# Fitting a helical minibinder to a GrpB family protein

An arginine on a loop of the target, close in sequence to an isoleucine and a proline, gave this site its mixed charged and greasy character. The target was a GrpB family protein from Bacillota, possibly a single domain of it, and the binder was an 82-residue minibinder with three helices.

Target sequence: MHTKHIEIENYDPKWLFNFNKIKNILVAKLDGFVLDIEHVGSTAVVGLCAKPILDIDVVIKDYSNFDLIKRKLSKLGYTCEGDLGIPDRFAFCYDESKSKLFRHHLYVCPVFF

Starting binder: QRKYRLNKLIRVVAELAKAAAEQAGYSEEETNALERRFYLKARENRGSERFRRKLISVLKKLKENPKNASEQLAEVEDLLDA

This is the structural model for those sequences.
Amino acid sequence: MHTKHIEIENYDPKWLFNFNKIKNILVAKLDGFVLDIEHVGSTAVVGLCAKPILDIDVVIKDYSNFDLIKRKLSKLGYTCEGDLGIPDRFAFCYDESKSKLFRHHLYVCPVFF
Amino acid sequence: QRKYRLNKLIRVVAELAKAAAEQAGYSEEETNALERRFYLKARENRGSERFRRKLISVLKKLKENPKNASEQLAEVEDLLDA
Repeated sequence: MHTKHIEIENYDPKWLFNFNKIKNILVAKLDGFVLDIEHVGSTAVVGLCAKPILDIDVVIKDYSNFDLIKRKLSKLGYTCEGDLGIPDRFAFCYDESKSKLFRHHLYVCPVFF
Repeated sequence: QRKYRLNKLIRVVAELAKAAAEQAGYSEEETNALERRFYLKARENRGSERFRRKLISVLKKLKENPKNASEQLAEVEDLLDA
């Protein structure tokens, strides 16, 4: 399946604003079970042109609470798609037609280093 | 507040490489393969200051050429071949 065509745009400060909105929601649901919520990808680099799709990592210490984290995320509309062949990076999808959040990809991953 | 930890640097460069591959017309399978190669390379070089400096260099070059997917992919491929 081809991805939706979305054009590269000049850096937009609203990407940070919208990331923080999503981060606040995630923190409220996951607080105490995750290490951090990080803005990654090209929209996280000030001044860099990017497709206006945020990339967001839920950073965990280990997999001890992974099932609980999956259940908490499911209550926000996220479904785990697995690692999709990339070890230690679990992709989550959501129904974009029902979401009011800025378009984003969500991942759960441990600290690599 | 914001800082480029090694994990974050890896994730930023990986997603930039994915975006460049998609823009260059790579199939989903080709893009996934590129991502897998990148993460394997990063794991093999865990703790390497040389690799960290190469990542920073690649990121700077990607920022200089933000709309040239072919050039961006060339920089990533050079990193993977090192």

Plausible as they may seem, all the structures and binding effects here were computed, and none was measured.

The binder's helix 1 lay along the target's Val40, Gly41 and Ser42, near Asp55 and Asp57. Helix 2 faced the target loop running from Gly85 to that arginine, Arg89. Each candidate carried mutations in the binder and was compared with the reference, the best design up to that point.

## Helix 1 and the ends of the chains

R11Q was predicted to weaken binding. The binder's Arg11 had rested against the target's Val40 and Asp57 and formed a salt bridge with the latter, although it also sat near the like-charged Arg89. With glutamine, the complex could not be modelled reliably. A shorter, neutral, polar side chain may have given up both charge pairing and packing without offering a replacement.

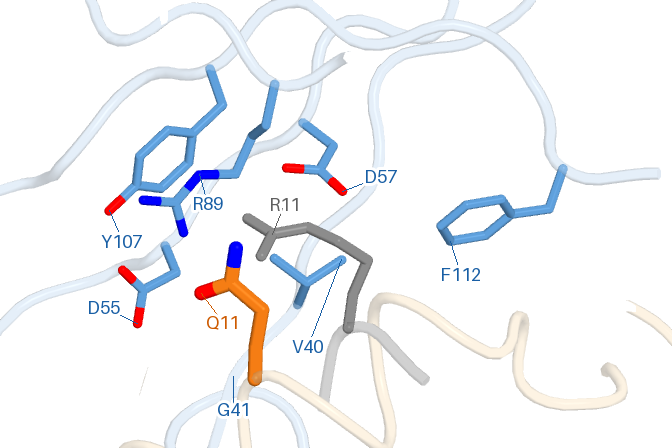
R11Q near the target's Val40, Asp57 and Arg89, with the old side chain in gray, the new one in orange and target residues in blue. Dashes in these pictures mark polar contacts in a single prediction; the description keeps to bonds found in a majority of the models.

N7F+E28L+Y39W was predicted to make little difference. Asn7 had touched the target's Val111 and Phe112, hydrogen bonding to the Phe112 backbone, whereas Phe7 leaned on Phe113. On helix 2, Trp39 traded tyrosine's contact with the target's Ile86 for Pro87, Asp88 and Phe112, including a hydrogen bond to the Pro87 backbone. Position 28 had no lasting contact either way. Gains and losses may have cancelled.

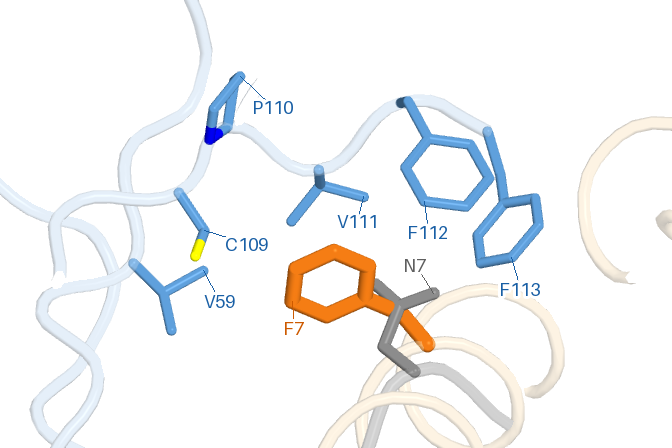
N7F beside the target's Val111, Phe112 and Phe113.

R43Y+P66A was likewise expected to be harmless. The binder's Tyr43 stayed near the target's Pro87 and Phe112, giving up arginine's backbone hydrogen bond to Pro87 and replacing its Asp88 salt bridge with a hydrogen bond. Ala66 lost proline's contact with the target's Cys49 and only grazed Leu48. Neither original side chain appeared indispensable.

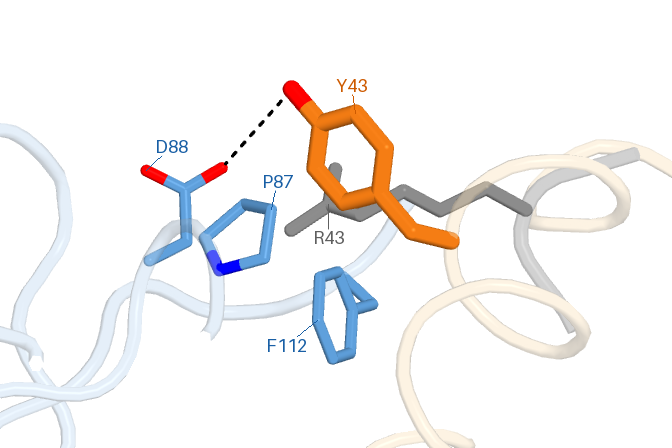
R43Y with the target's Pro87, Asp88 and Phe112.

N7L left predicted binding about where it was. Like phenylalanine, leucine exchanged the contacts with the target's Val111 and Phe112 for one with Phe113. Nonpolar packing perhaps made up for the lost hydrogen bond.

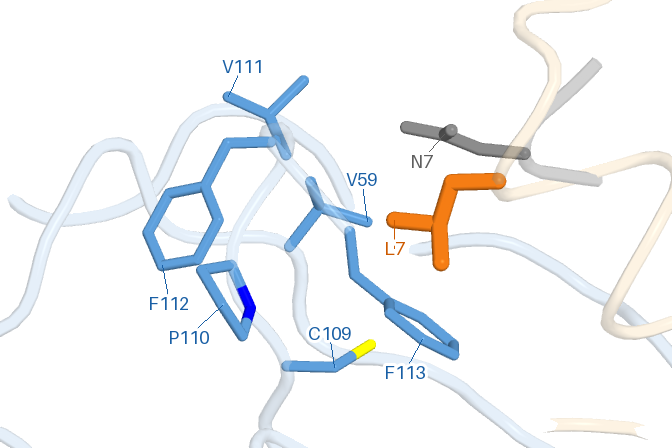
N7L near the target's Val111, Phe112 and Phe113.

Y4S was expected neither to help nor to hurt. Tyr4, in the binder's N-terminal loop, had only brushed the target's Val45. Serine hydrogen bonded to the target's Glu38, and the binder's Lys3 settled against Phe113, but these new contacts brought no clear benefit.

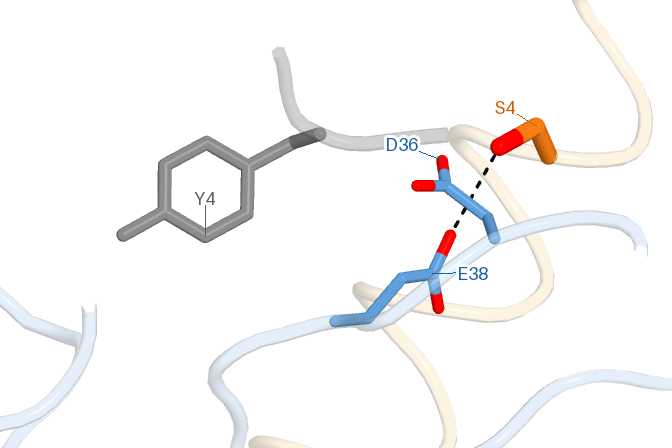
Y4S near the target's Asp36 and Glu38, with the old binder laid onto the new pose.

For R2N, the prediction was again essentially unchanged. Neither arginine nor asparagine engaged the target consistently from this loop position, so there was little to lose.

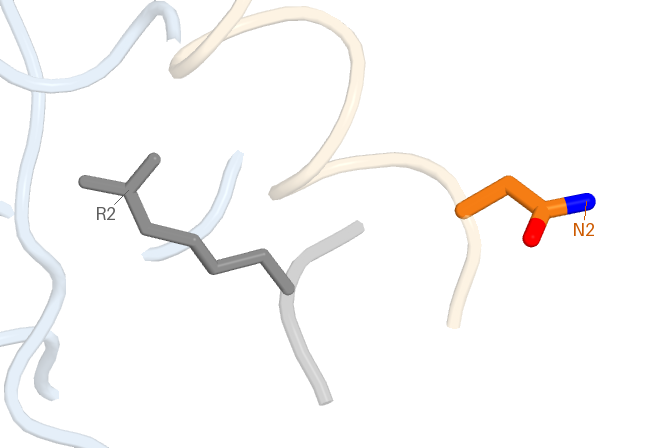
R2N, with the old binder laid onto the new pose and no target residue near enough to draw.

## Helix 2 and the neighboring face of helix 1

R11Q+A42Y+R43F was predicted to be harmful. The mutations removed the binder arginines that paired with the target's Asp57 and Asp88, and put a large ring where Ala42 had just reached the target's Phe113. No dependable binding geometry emerged. R11Q had done as much alone, so the helix 2 mutations could not be judged.

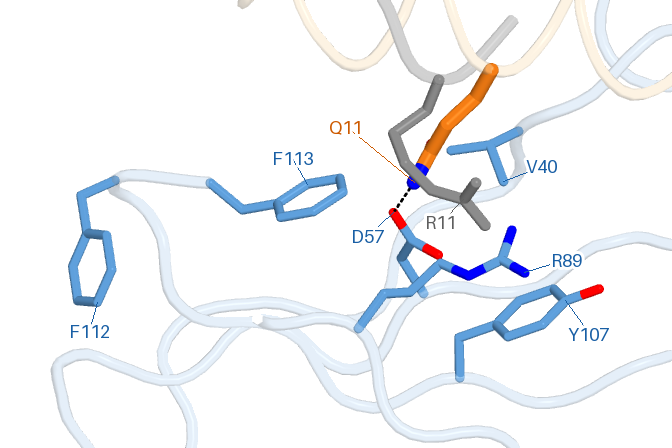
R11Q among the target's Val40, Asp57, Arg89 and Tyr107.

N7M+Q23L was expected to be neutral. Met7 moved from the target's Val111 and Phe112 to Phe113, as the other nonpolar replacements had. Farther along helix 1, Leu23 lost glutamine's faint contact with the target's Ile8, apparently at little cost.

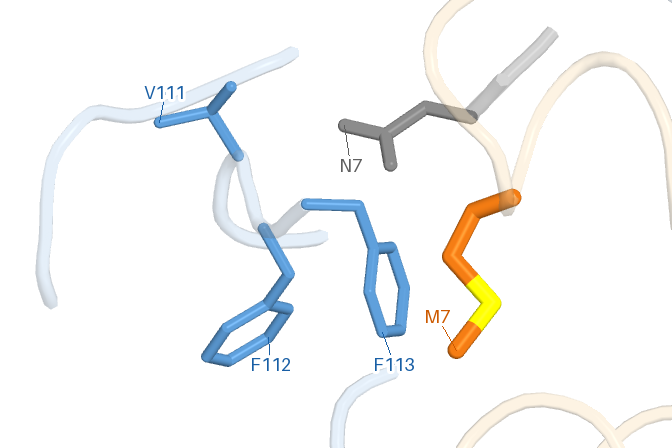
N7M alongside the target's Val111, Phe112 and Phe113.

The E35D candidate was predicted to bind more weakly. Glu35, on helix 2, had lain against the target's Ile86 while forming a salt bridge with Arg89. With aspartate, the binder's placement became uncertain. Since the charge was preserved, reach was the likely problem: one methylene fewer may have left the side chain unable to serve both partners.

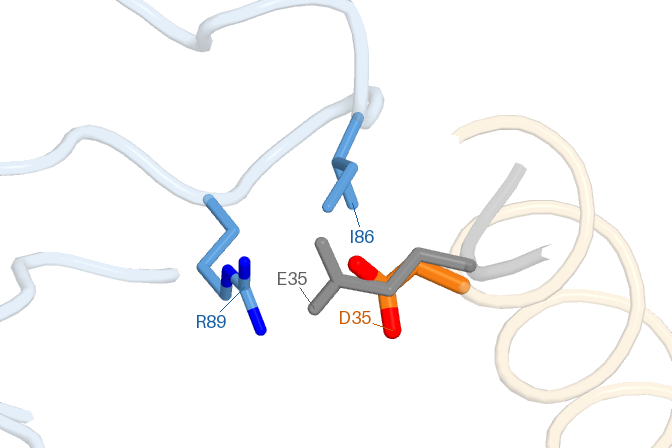
E35D opposite the target's Ile86 and Arg89.

N7M alone was predicted to be harmless. This time methionine, in place of asparagine's contacts with Val111 and Phe112, only skimmed the target's Asp57 and Cys109. The binder's Arg11 also stopped packing against Asp57, and its Leu16 left Ser42. Position 7 seemed to tolerate several side chains and arrangements without profiting from any.

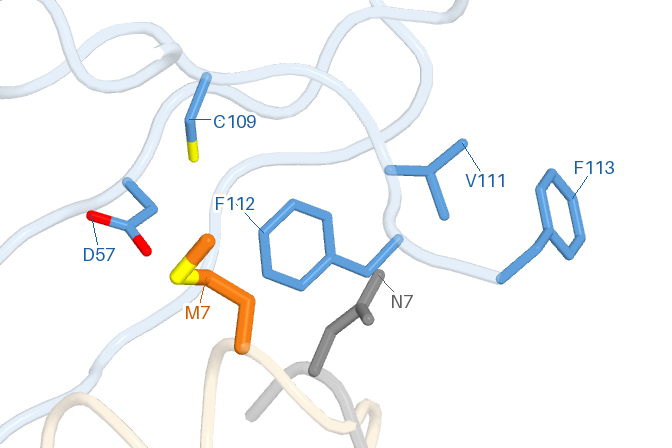
N7M with the target's Asp57, Cys109 and Val111 to Phe113.

## The surface around the target's Val40 and Arg89

E15D+L16M+R36K was predicted to bind more tightly and became the reference. On helix 1, Glu15 had touched the target's Gly41 and paired with Arg89. Asp15 instead hydrogen bonded to the Ser42 backbone, while remaining near the like-charged Asp55. Met16 kept leucine's contact with the target's Leu48 but not with Ser42. On helix 2, Lys36 hydrogen bonded to the backbone of the target's Gly85, which arginine had simply leaned on.

Elsewhere, the binder's Asn7 gained a hydrogen bond to Asp57, and Arg11 no longer packed against that residue. Short carboxylates suit backbone amides well, making Asp15 a plausible contributor, but the mutations were not separated.

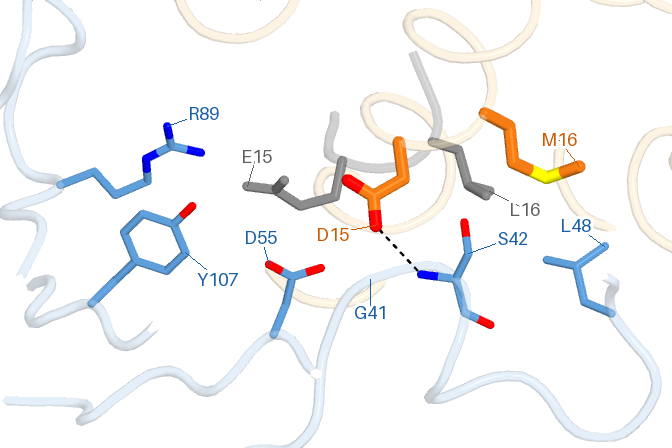
E15D and L16M near the target's Gly41, Ser42, Leu48, Asp55 and Arg89.

K8R+R11M was expected to help, and both mutations were carried forward. Met11 retained arginine's contacts with the target's Val40 and Tyr107 and lay against Asp57, losing the salt bridge but also the positive charge beside Arg89. Lys8 had rested on the target's Glu38, while Arg8 made only light contacts from Glu38 to Val40 and at Ala44. The binder's Arg43 exchanged its Asp88 salt bridge for a hydrogen bond to the Pro87 backbone.

Removing charge at position 11 could not be the whole explanation, because glutamine had done that too. A flexible, nonpolar side chain probably suited this patch better, although the gain belonged to the pair.

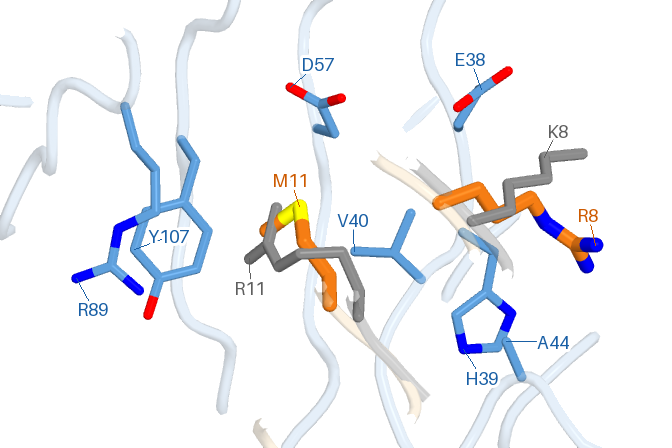
R11M and K8R with the target's Glu38, Val40, Asp57, Arg89 and Tyr107.

Y39K+R43K+P66W was predicted to hurt badly. The binder's Tyr39 had covered the target's Ile86 and Arg89, whereas lysine kept only Ile86 and brought a positive charge up to Arg89. Lys43 lay against the target's Pro87 and Phe113 without arginine's backbone hydrogen bond, and Trp66 met Cys49 as proline had.

The binder's Glu35 lost its salt bridge to Arg89, its Asp15 lost touch with Gly41, and its Met11 shifted from Asp57 to Asp55. Repulsion from Lys39 was an appealing explanation for this wider disturbance, though the other mutations may have shared the blame.

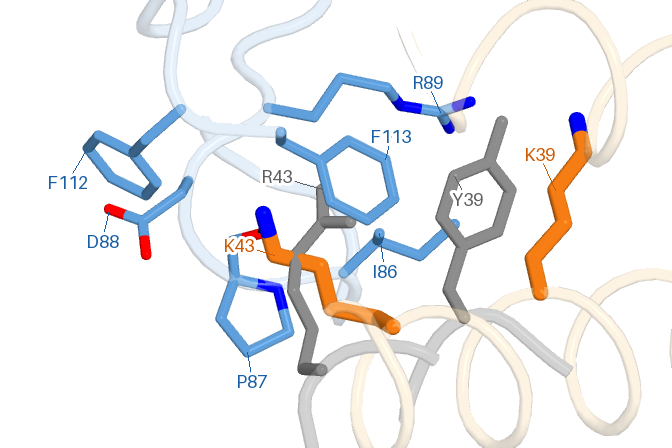
R43K and Y39K beside the target's Ile86 to Arg89, Phe112 and Phe113.

R8A had no appreciable predicted effect. Alanine still grazed the target's Glu38 and Val40. Meanwhile, the binder's Met11 reached Arg89, and its Arg43 swung from Pro87 and Phe113 back to Asp88. That Arg8 was dispensable suggested that Met11 had supplied most of the earlier gain.

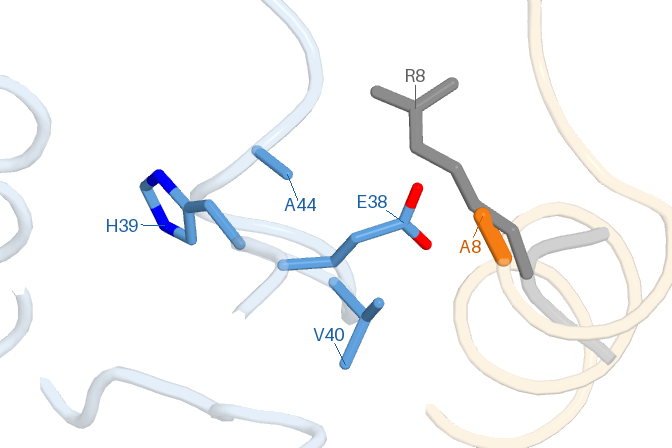
R8A near the target's Glu38, His39, Val40 and Ala44.

E22D+K36H was expected to bind about as well as the reference. Asp22, on helix 1, preserved the salt bridge to the target's Lys51 and added a hydrogen bond to His5. Lys36 had been lying on the target's Ile86, while histidine nestled against Gly85 and hydrogen bonded to its backbone. The binder's Arg5 lost its Asp57 salt bridge and its Arg43 left Phe113, perhaps offsetting any benefit.

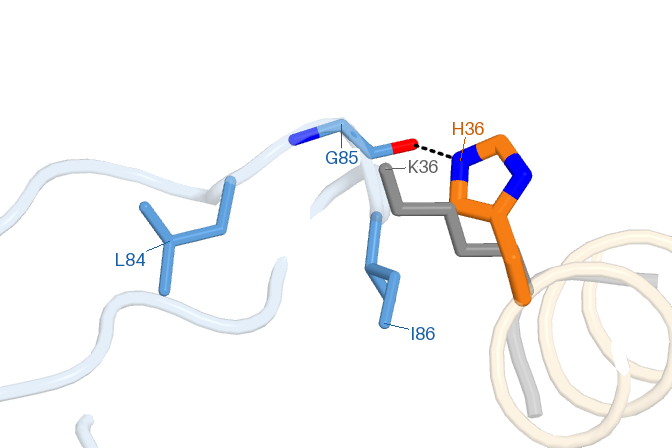
K36H next to the target's Leu84, Gly85 and Ile86.

## The N-terminal loop and the helical faces

Weaker binding was predicted for M11Q+V12I. Of methionine's contacts with the target's Val40, Asp57 and Tyr107, glutamine kept only Val40. Ile12 touched the target's Gly41 and Val45, as valine had. The binder's Asp15 and Lys63 lost contact with Gly41 and Val45 respectively, while its Tyr39 hydrogen bonded to Arg89 and its Arg43 switched from Pro87 to Asp88. Given its history at position 11, glutamine was the likelier cause.

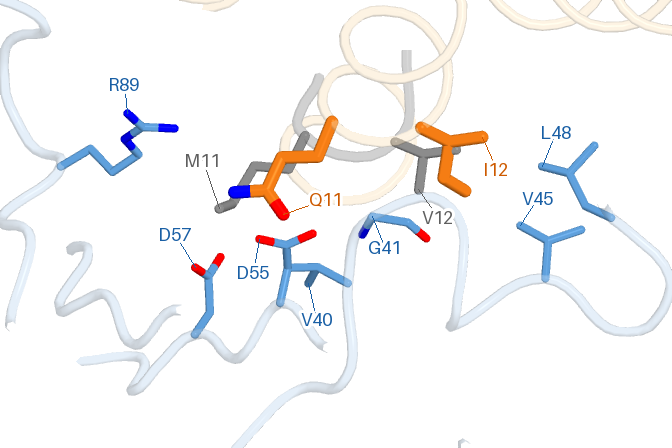
M11Q and V12I among the target's Val40, Gly41, Val45 and Asp57.

R5Q+Y39F+L40W was also expected to hurt. From the binder's N-terminal loop, Arg5 had bridged the target's Glu38 and Asp57 and lain against Val59, but glutamine found no stable partner. Phe39 preserved the contacts with the target's Ile86 and Arg89, and Trp40 preserved leucine's with Pro87. The binder's Met11 gained Arg89 and Cys109, and its Arg43 again left Pro87 and Phe113 for Asp88. The lost Arg5 salt bridges were the most evident cost, though that mutation was never tested alone.

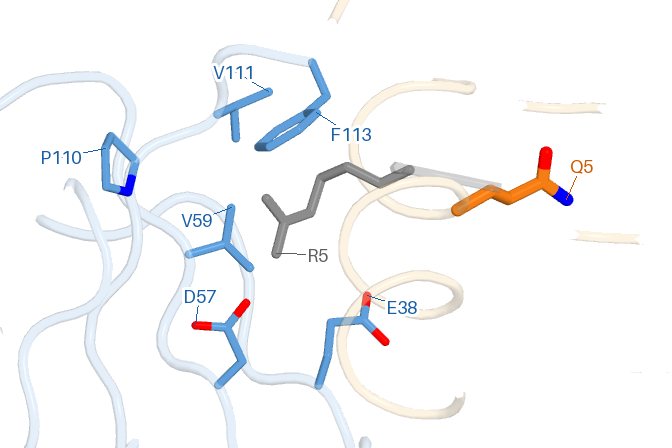
R5Q near the target's Glu38, Asp57 and Val59.

V12I by itself was predicted to be helpful and was kept. With an extra carbon, this helix 1 side chain added the target's Val40 to its contacts with Gly41 and Val45. The binder's Met11 also reached Arg89 and Cys109, and its Pro66 reached Leu48. Isoleucine probably filled the nonpolar surface more completely, and the result strengthened the case against Gln11 in the earlier pair.

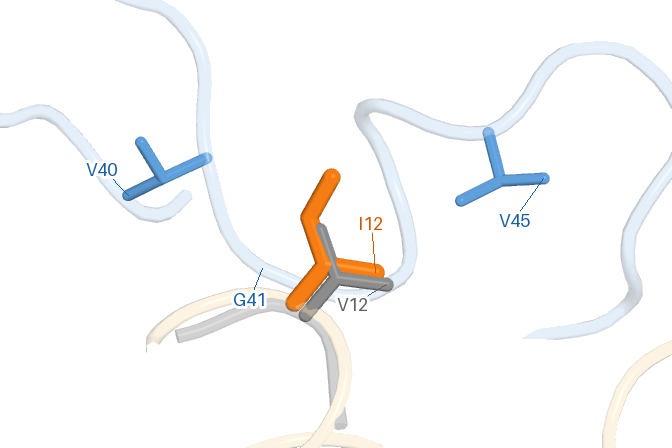
V12I against the target's Val40, Gly41 and Val45.

## The whole interface

That candidate was the best overall, carrying K8R+R11M+V12I+E15D+L16M+R36K. It was predicted to bind far more tightly than the starting design, with a confidently modelled interface.

Final binder: QRKYRLNRLIMIVADMAKAAAEQAGYSEEETNALEKRFYLKARENRGSERFRRKLISVLKKLKENPKNASEQLAEVEDLLDA

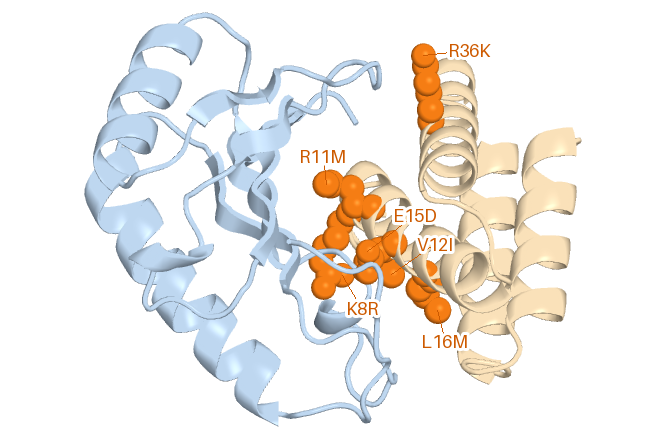
The final complex, with the target in pale blue, the binder in pale orange and side chains that differ from the start as orange spheres.

The predictions favored a nonpolar center on helix 1, with methionine at binder position 11 spanning the target's Val40, Tyr107 and Cys109, and isoleucine at 12 covering Val40, Gly41 and Val45. Asp15 at the target's Ser42 and Met16 at Leu48 extended this face, although their support came only from a combined candidate.

Around that center, the models favored a full-length glutamate at binder position 35 to reach the target's Arg89. Less directly, they supported an aromatic ring at 39 over Ile86 and Arg89, and an arginine at 5 for Glu38 and Asp57. Binder positions 2, 4, 7 and 8 tolerated the replacements tried. The predictions argued against glutamine at 11 and a shortened acid at 35 and, with less certainty, against removing the charge at 5 or placing a lysine at 39 beside the target's arginine.